The target is a CdiI immunity protein domain-containing protein from Micromonosporaceae.

Target sequence, possibly one domain of the protein: MRDTGRWRDCEPDALLARWSGFVESCIRGYKGDAEDYFNDLTARDGLERAMRESALAHFPELDDLRRAVLEIDEEFRRILRTDAFPRAPMDEWWNRGIVSYAGARLVEELSQTYGINIDLV

Starting binder sequence: PPPPRGYRTERQERRARLSYAEFLIDMIRRMVARGTWNEEYRAAMEEAVAEAAPESKALVERVLAEA

Here is the predicted structure of the unmutated complex.
């Protein structure tokens, strides 16, 4: 059963799990469309906000979070084409890049809507 | 003409704001469950949400009142 407010479905560490799960799906060949892809990226925006919050800098749980995020980021960077969106309004590397391969829905939409060609898997 | 990349829909913008609130709430609840929550952490959390969007701030403050 799905609610309109998906944020209430989160478990402890749910934001990290969303980022990890997204990256895993990209490694296998992301199956959604571009809207799904860009929506899933927002998990990393939330993590960045939390890691940059100076008021929380002394929370010990953030040290473990930073390490986990950096490991997942490294996996994502390995499959990411940088600067795929050179005129994107956001500066973050995950928002400006694009996976170098994906499933048919994302491949077709990137080609047709954004003029970006990546490999189909 | 194709849209530029990266502009979020209003729904996506709201989800981004709420994702931060959800993370803070999860952290508060974990610290309470561990028995490590205290007034210093409460004050830090109140500072972190002071400039957050009103909806996000309200959600975290409700959890803070319960902690």
């Amino acid at each position: 059963m799905r609610d309109t407010g998906r944020w209430r479905d989160c478990e402890p560490d749910a934001l990290l799990a969303r980022w990890s799960g997204f990256v895993e799906s990209c490694i296998r060949g992301y199956k959604g469309d571009a809207e799904d892809y860009f929506n899933d990226l927002t998990a990393r925006d939330g993590l960045e906000r939390a890691m940059r919050e100076s008021a929380l800098a002394h929370f010990p749980e953030l040290d473990d979070l930073r390490r986990a995020v950096l490991e997942i980021d490294e996996e994502f960077r390995r499959i990411l084409r940088t600067d795929a969106f050179p005129r994107a309004p956001m500066d973050e590397w995950w928002n400006r890049g694009i996976v170098s391969y994906a499933g048919a829905r994302l491949v077709e939409e990137l080609s047709q809507t954004y003029g970006i060609n990546i490999d189909l898997v | 003409p194709p849209p530029p990349r990266g502009y979020r829909t209003e729904r996506q913008e709201r989800r981004a704001r709420l994702s931060y609130a959800e993370f803070l709430i999860d952290m508060i609840r974990r610290m309470v469950a561990r028995g490590t929550w205290n007034e210093e952490y409460r004050a830090a959390m109140e500072e972190a949400v002071a400039e957050a969007a009103p909806e996000s701030k309200a959600l975290v403050e409700r959890v803070l009142a319960e902690a």

All structures and outcomes here come from computational prediction, and none is measured in a laboratory.

The first variant carries p.Pro2Gln + p.Arg8Val in the binder's N-terminal loop, where Pro2 grazes target Thr113 and Arg8 forms a salt bridge with target Asp45. It is a poorer predicted binder than the starting design and is dropped. Neither new residue holds a steady contact, and binder Arg5 loses its packing against target Phe38, Phe85 and Met90. The missing salt bridge is a likely cause, although the substitutions are not tested separately.

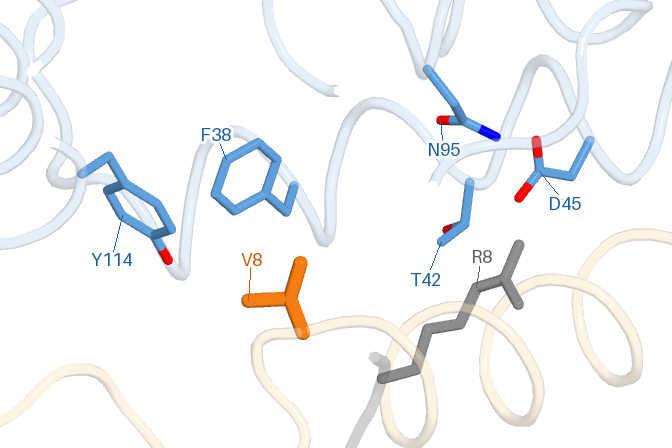
The p.Arg8Val site, with the old side chain in gray, the new one in orange, and target residues including Phe38, Thr42 and Asp45 in blue. In every panel, a dashed line is a polar contact in that particular model; the description keeps to bonds found in a majority of the models.

In helix 1, p.Phe23Leu replaces a ring that lies against target Leu15, Ala50, Leu62 and Leu65. The substitution is computed to be strongly favorable and gives the best design so far. Leu23 keeps target Leu15, Ala50 and Leu65, gives up Leu62, and adds Asp13 and Leu47. A smaller, branched side chain probably fits this largely hydrophobic patch between target helices better than a flat ring does.

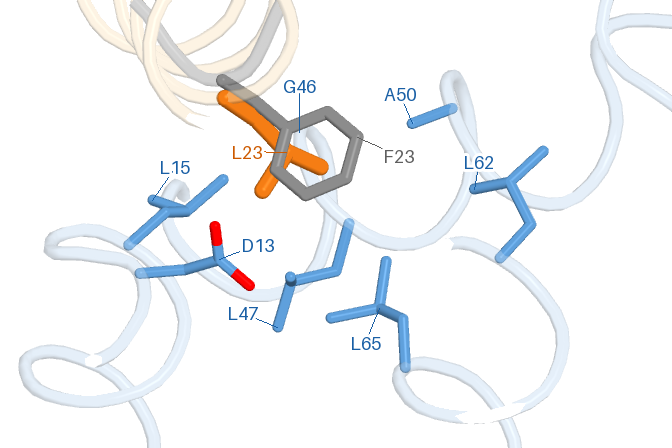
The p.Phe23Leu site among target Leu15, Leu47, Ala50, Leu62 and Leu65.

The loop substitution p.Tyr7Asn alters a residue resting on target Pro89. Predicted binding is about the same, and Tyr7 stays. Asn7 also reaches target Pro89, so this contact does not appear to need an aromatic ring.

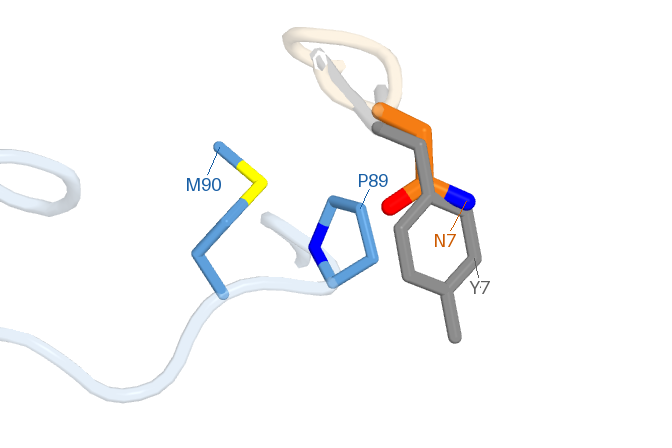
The p.Tyr7Asn site beside target Pro89 and Met90.

Next, p.Ser19Arg + p.Arg30Val changes helix 1. Binder Ser19 touches target Leu15 and hydrogen-bonds to Arg18, while binder Arg30 forms salt bridges with target Asp13 and Glu61. The pair is predicted to be severely damaging and is discarded. Arg19 hydrogen-bonds to target Thr42 but brings its positive charge beside target Arg18, and Val30 trades the salt bridges for contact with target Trp7. Repulsion, lost charge pairing or both could be responsible.

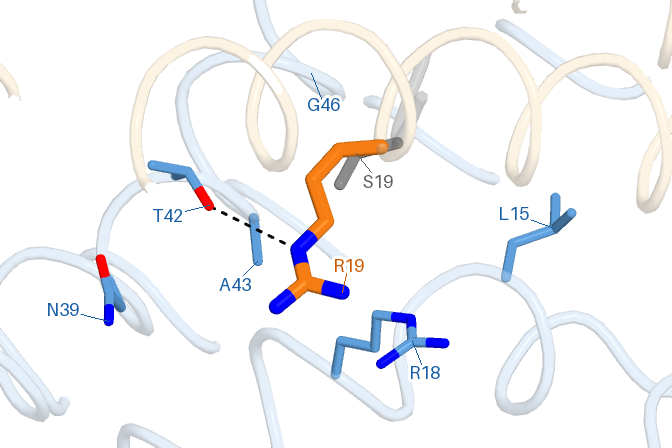
The p.Ser19Arg site with target Leu15, Arg18, Thr42 and Ala43.

In p.Pro4Trp + p.Glu51Arg, the loop proline only brushes target Arg87 and Tyr114, and the helix 2 glutamate has no stable target partner. This variant is a better predicted binder and becomes the best design so far. Trp4 lies against target Ala88, Pro89 and Asn95, and Arg51 forms a salt bridge with target Glu53. Binder Tyr7 also takes over from Arg5 against target Phe38 and Phe85. Either the larger packing surface or the complementary charge may account for the gain.

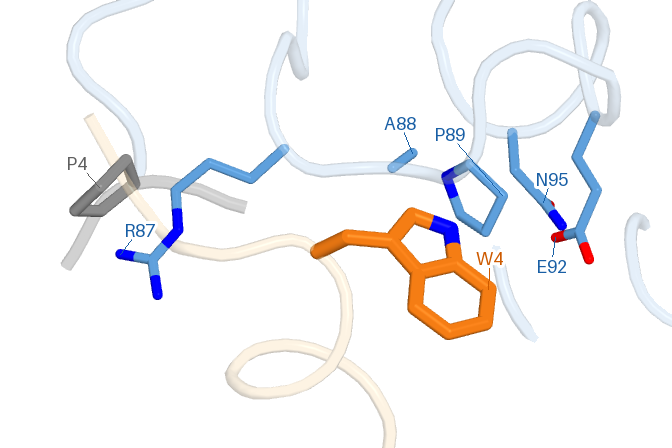
The p.Pro4Trp site near target Ala88, Pro89 and Asn95, with the old binder laid onto the new pose.

The variant p.Asp26Tyr + p.Ala48Tyr puts a tyrosine in each of helices 1 and 2. Binder Asp26 hydrogen-bonds to the backbone of target Ala14, close to the like-charged Asp13, and binder Ala48 sits against target Glu53 and Leu56. The combination is computed to be highly unfavorable and is not kept. Tyr26 meets target Leu15 and Leu65 without the hydrogen bond, and Tyr48 adds target Ala55. The binder shifts on the target, suggesting that the earlier arrangement cannot accommodate one or both rings.

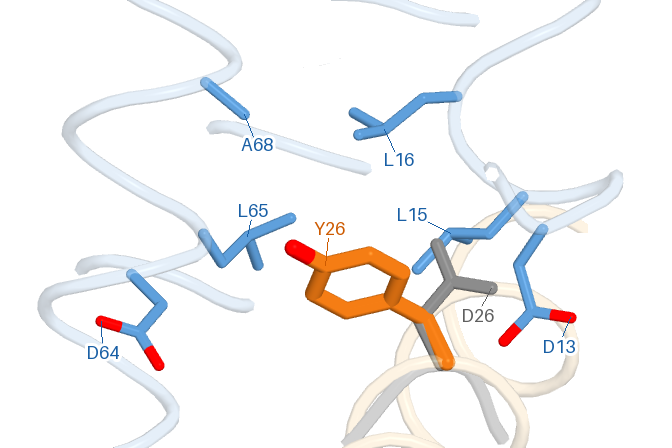
The p.Asp26Tyr site near target Asp13, Leu15 and Leu65, with the old binder laid onto the new pose.

With p.Tyr7Trp + p.Gln12Arg, the residues replaced are Tyr7, against target Phe38, Phe85 and Tyr114, and Gln12 in helix 1, which touches target Phe38 and Asn39 and hydrogen-bonds to the Glu35 backbone. The result is a much poorer predicted binder and is set aside. Trp7 retains only target Phe38. Arg12 pairs with target Asp45 while binder Arg8 loses that salt bridge, so the arginines may compete for the same partner. Disturbed loop packing could also contribute.

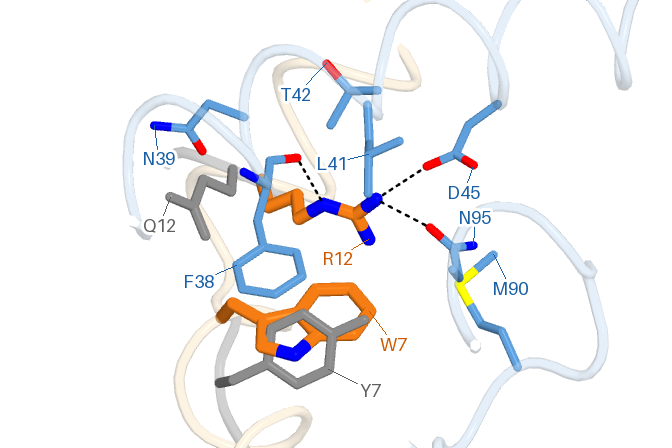
The p.Tyr7Trp + p.Gln12Arg sites with target Phe38, Asn39, Thr42 and Asp45.

In helix 2, p.Tyr41Gln removes a ring that contacts target Phe59 and Pro60. It is predicted to be tolerated, without benefit, and is not adopted. Gln41 keeps only target Phe59, which suggests that the proline contact contributes little.

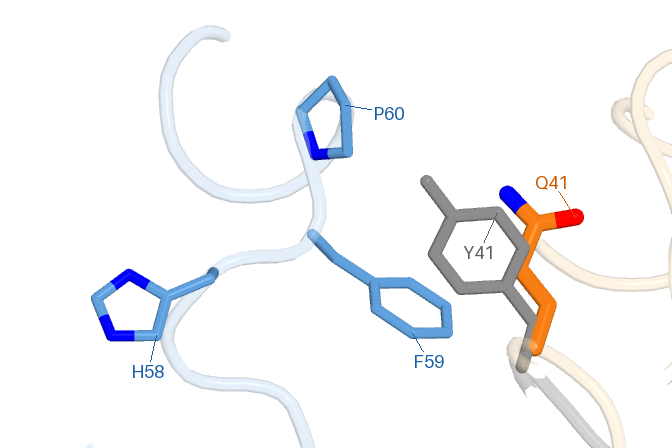
The p.Tyr41Gln site beside target His58, Phe59 and Pro60.

One turn along, p.Met45Leu changes a side chain lying on target Leu56 and Phe59. The computed effect is neutral, and Met45 remains. Leu45 covers the same target residues, as is plausible for a hydrophobic side chain of similar size.

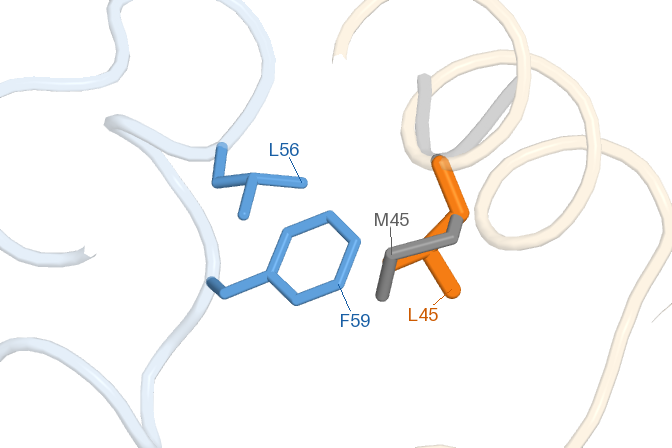
The p.Met45Leu site against target Leu56 and Phe59.

The pair p.Ser19Gly + p.Ala52Met alters Ser19, now touching target Leu15, and Ala52, a loop residue in marginal contact with target Arg49. It is predicted to be advantageous, and both substitutions enter the best design so far. Gly19 only skims target Leu15 and Arg18, and Met52 stays marginal, so their own contacts do not explain the gain. Elsewhere, binder Arg15 gains a hydrogen bond to the backbone of target Asn39, and binder Glu22 reaches target Ala14. Removing the serine side chain may let helix 1 settle differently, but a role for Met52 is not excluded.

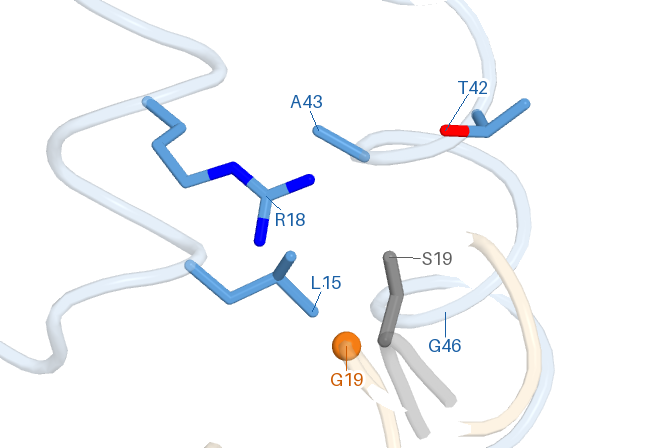
The p.Ser19Gly site facing target Leu15, Arg18, Thr42 and Ala43.

The substitution p.Glu47Asp shortens a helix 2 side chain that touches target Ala55. Predicted binding is essentially unchanged, so Glu47 is retained. Asp47 preserves both the charge and the contact, and the difference in length seems unimportant.

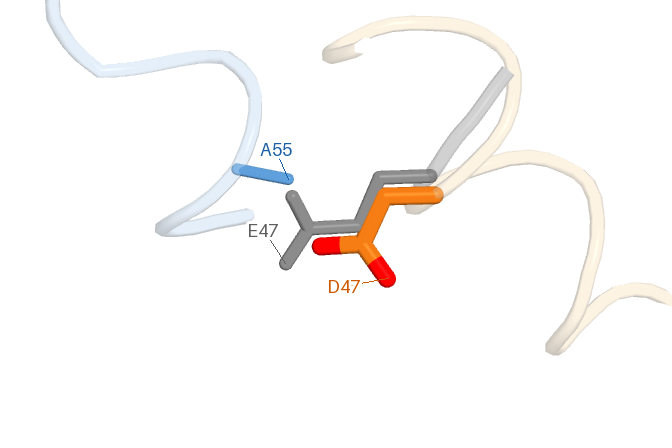
The p.Glu47Asp site next to target Ala55.

Back in the N-terminal loop, p.Pro3Ala + p.Arg5Gln replaces a proline that grazes target Tyr114 and an arginine lying on target Phe85. The variant is computed to be neutral and is not carried forward. Ala3 settles against target Tyr114, whereas Gln5 has no lasting contact. These changes may be minor or may offset each other.

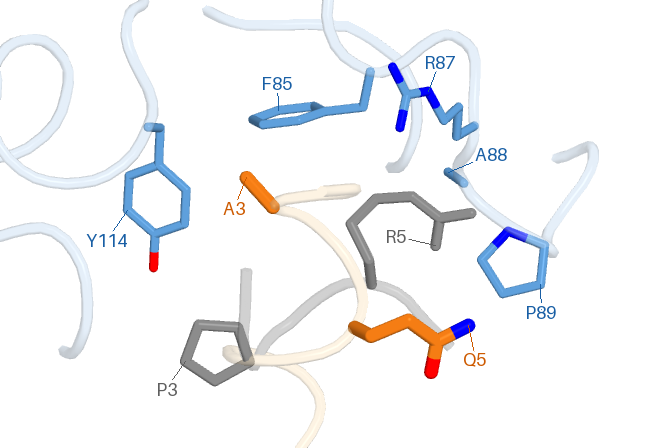
The p.Pro3Ala + p.Arg5Gln sites with target Phe85, Pro89 and Tyr114.

In helix 1, p.Gly19Gln + p.Leu24Pro changes residues with only glancing contacts, Gly19 with target Leu15 and Arg18, and Leu24 with target Leu56. This far poorer predicted binder is rejected. Gln19 hydrogen-bonds to target Arg18 and Thr42, and Pro24 makes no steady target contact. Proline lacks the backbone amide hydrogen that a helix uses and may distort helix 1, though added bulk at position 19 could also be costly.

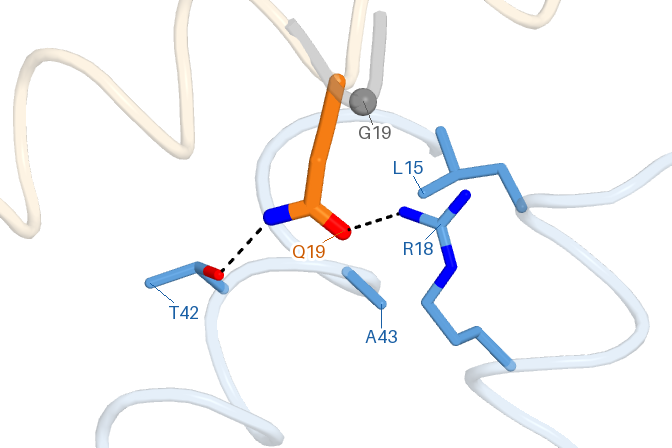
The p.Gly19Gln site with target Leu15, Arg18, Thr42 and Ala43.

The single substitution p.Gln12Leu replaces a residue that now hydrogen-bonds to target Asn39 and touches Thr42. It is predicted to be tolerated, leaving the best design so far unchanged. Leu12 lies against target Phe38, Asn39 and Thr42, where nonpolar packing may compensate for the lost hydrogen bond.

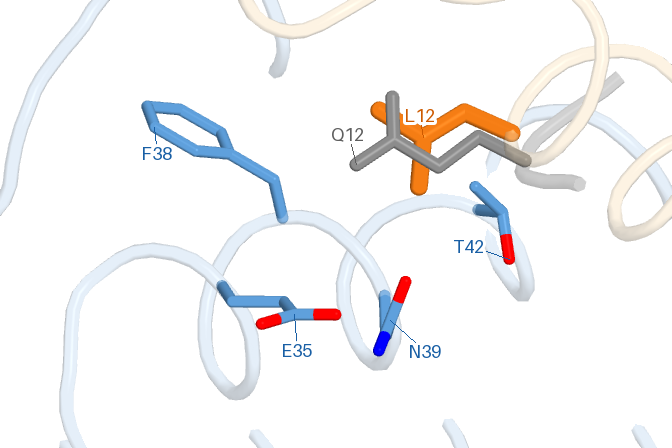
The p.Gln12Leu site with target Glu35, Phe38, Asn39 and Thr42.

With p.Tyr41Leu, the ring on target Phe59 and Pro60 gives way to an aliphatic side chain. The variant is neither a better nor a poorer predicted binder, and Tyr41 stays. Like glutamine before it, leucine keeps target Phe59 alone, so this position appears to accept quite different chemistries.

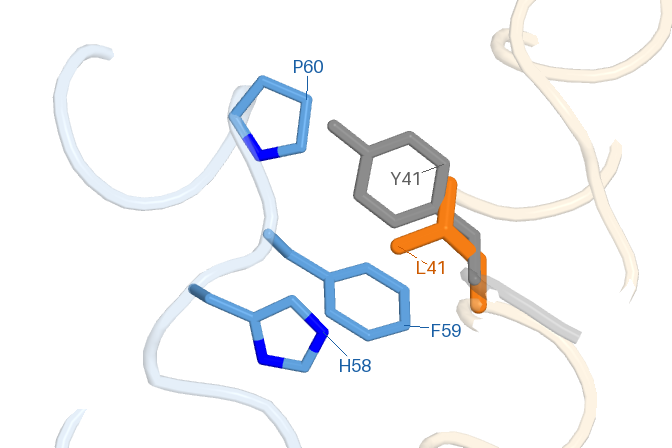
The p.Tyr41Leu site beside target His58, Phe59 and Pro60.

In helix 1, p.Arg34Val replaces a salt-bridge partner of target Glu61. The computed outcome is about the same, and the substitution is not retained. Val34 merely brushes target Cys10. The bridge seems dispensable, perhaps because binder Arg30 offers a positive charge to the same acidic region.

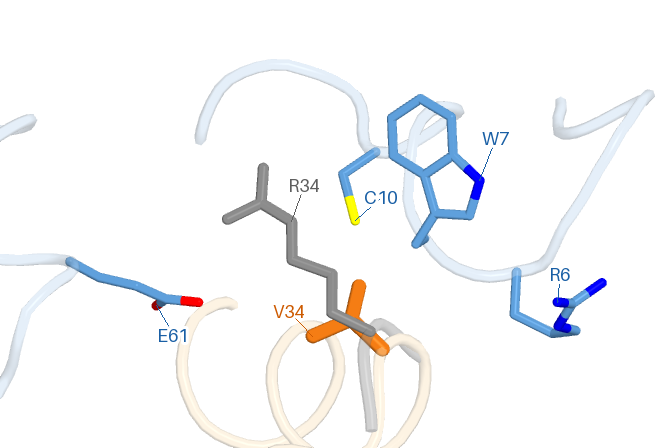
The p.Arg34Val site near target Trp7, Cys10 and Glu61.

The substitution p.Tyr7Glu changes a loop residue that has no steady target contact in the best design so far. It is predicted to be tolerated but brings no gain, so tyrosine remains. Glu7 only grazes target Pro89, consistent with a loosely engaged position.

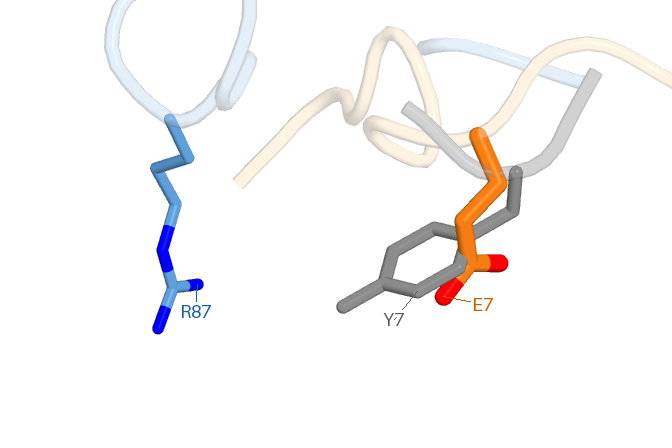
The p.Tyr7Glu site with target Arg87.

In helix 1, p.Tyr20Val replaces a ring lying on target Arg49 and Ala50. The variant is a comparable predicted binder and is not adopted. Val20 contacts target Gly46 and Arg49, suggesting that a smaller side chain can cover this stretch of target helix adequately.

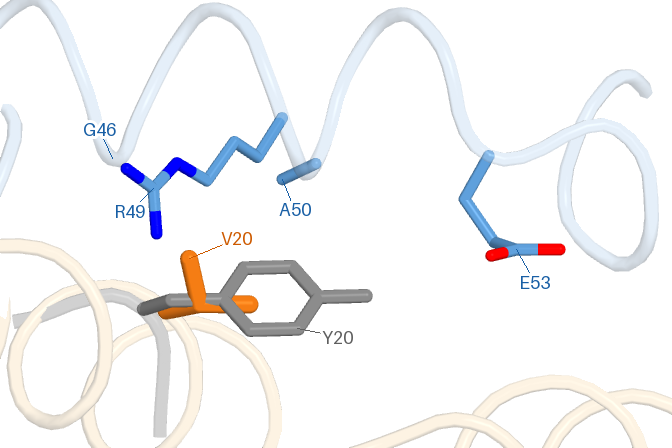
The p.Tyr20Val site with target Gly46, Arg49, Ala50 and Glu53.

The best design overall carries p.Pro4Trp + p.Ser19Gly + p.Phe23Leu + p.Glu51Arg + p.Ala52Met. It is a far better predicted binder than the starting design, and its interface is modelled with confidence.

Final binder sequence: PPPWRGYRTERQERRARLGYAELLIDMIRRMVARGTWNEEYRAAMEEAVARMAPESKALVERVLAEA

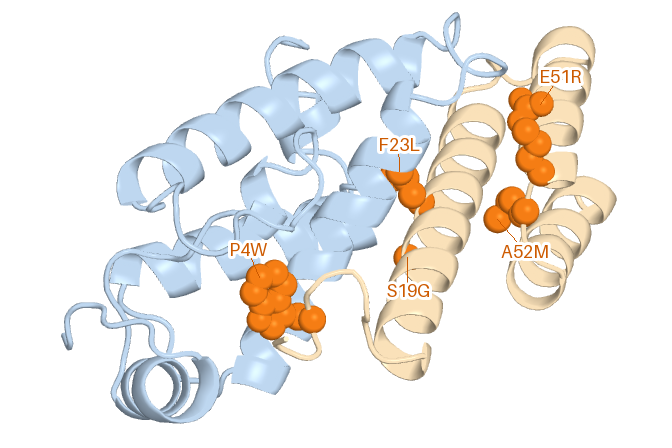
The whole final complex, with the target in pale blue, the binder in pale orange and side chains that differ from the start as orange spheres.

Against this target, the predictions favor a hydrophobic center flanked by complementary charges. The clearest preference is for leucine over phenylalanine at binder position 23, against target Leu15, Leu47 and Leu65. Binder Met27, Met31, Tyr41, Ala44 and Met45 gather around target Phe59, with leucine tolerated at 45 and leucine or glutamine at 41. Around this center, binder Arg8 pairs with target Asp45, binder Glu22 with target Arg18, binder Arg30 with target Asp13 and Glu61, and binder Arg51 with target Glu53. Tryptophan at 4 with arginine at 51 is favored, as is glycine at 19 with methionine at 52, though each is supported only as a pair. Binder positions 7, 12, 20, 34 and 47 accept the single substitutions tried.

The features to avoid are inferred from paired substitutions and are therefore less certain. The predictions disfavor variants that remove binder Arg8 or Arg30, place a long side chain at 19 beside target Arg18, put tyrosines at 26 and 48, combine tryptophan at 7 with arginine at 12, or introduce proline into the middle of helix 1.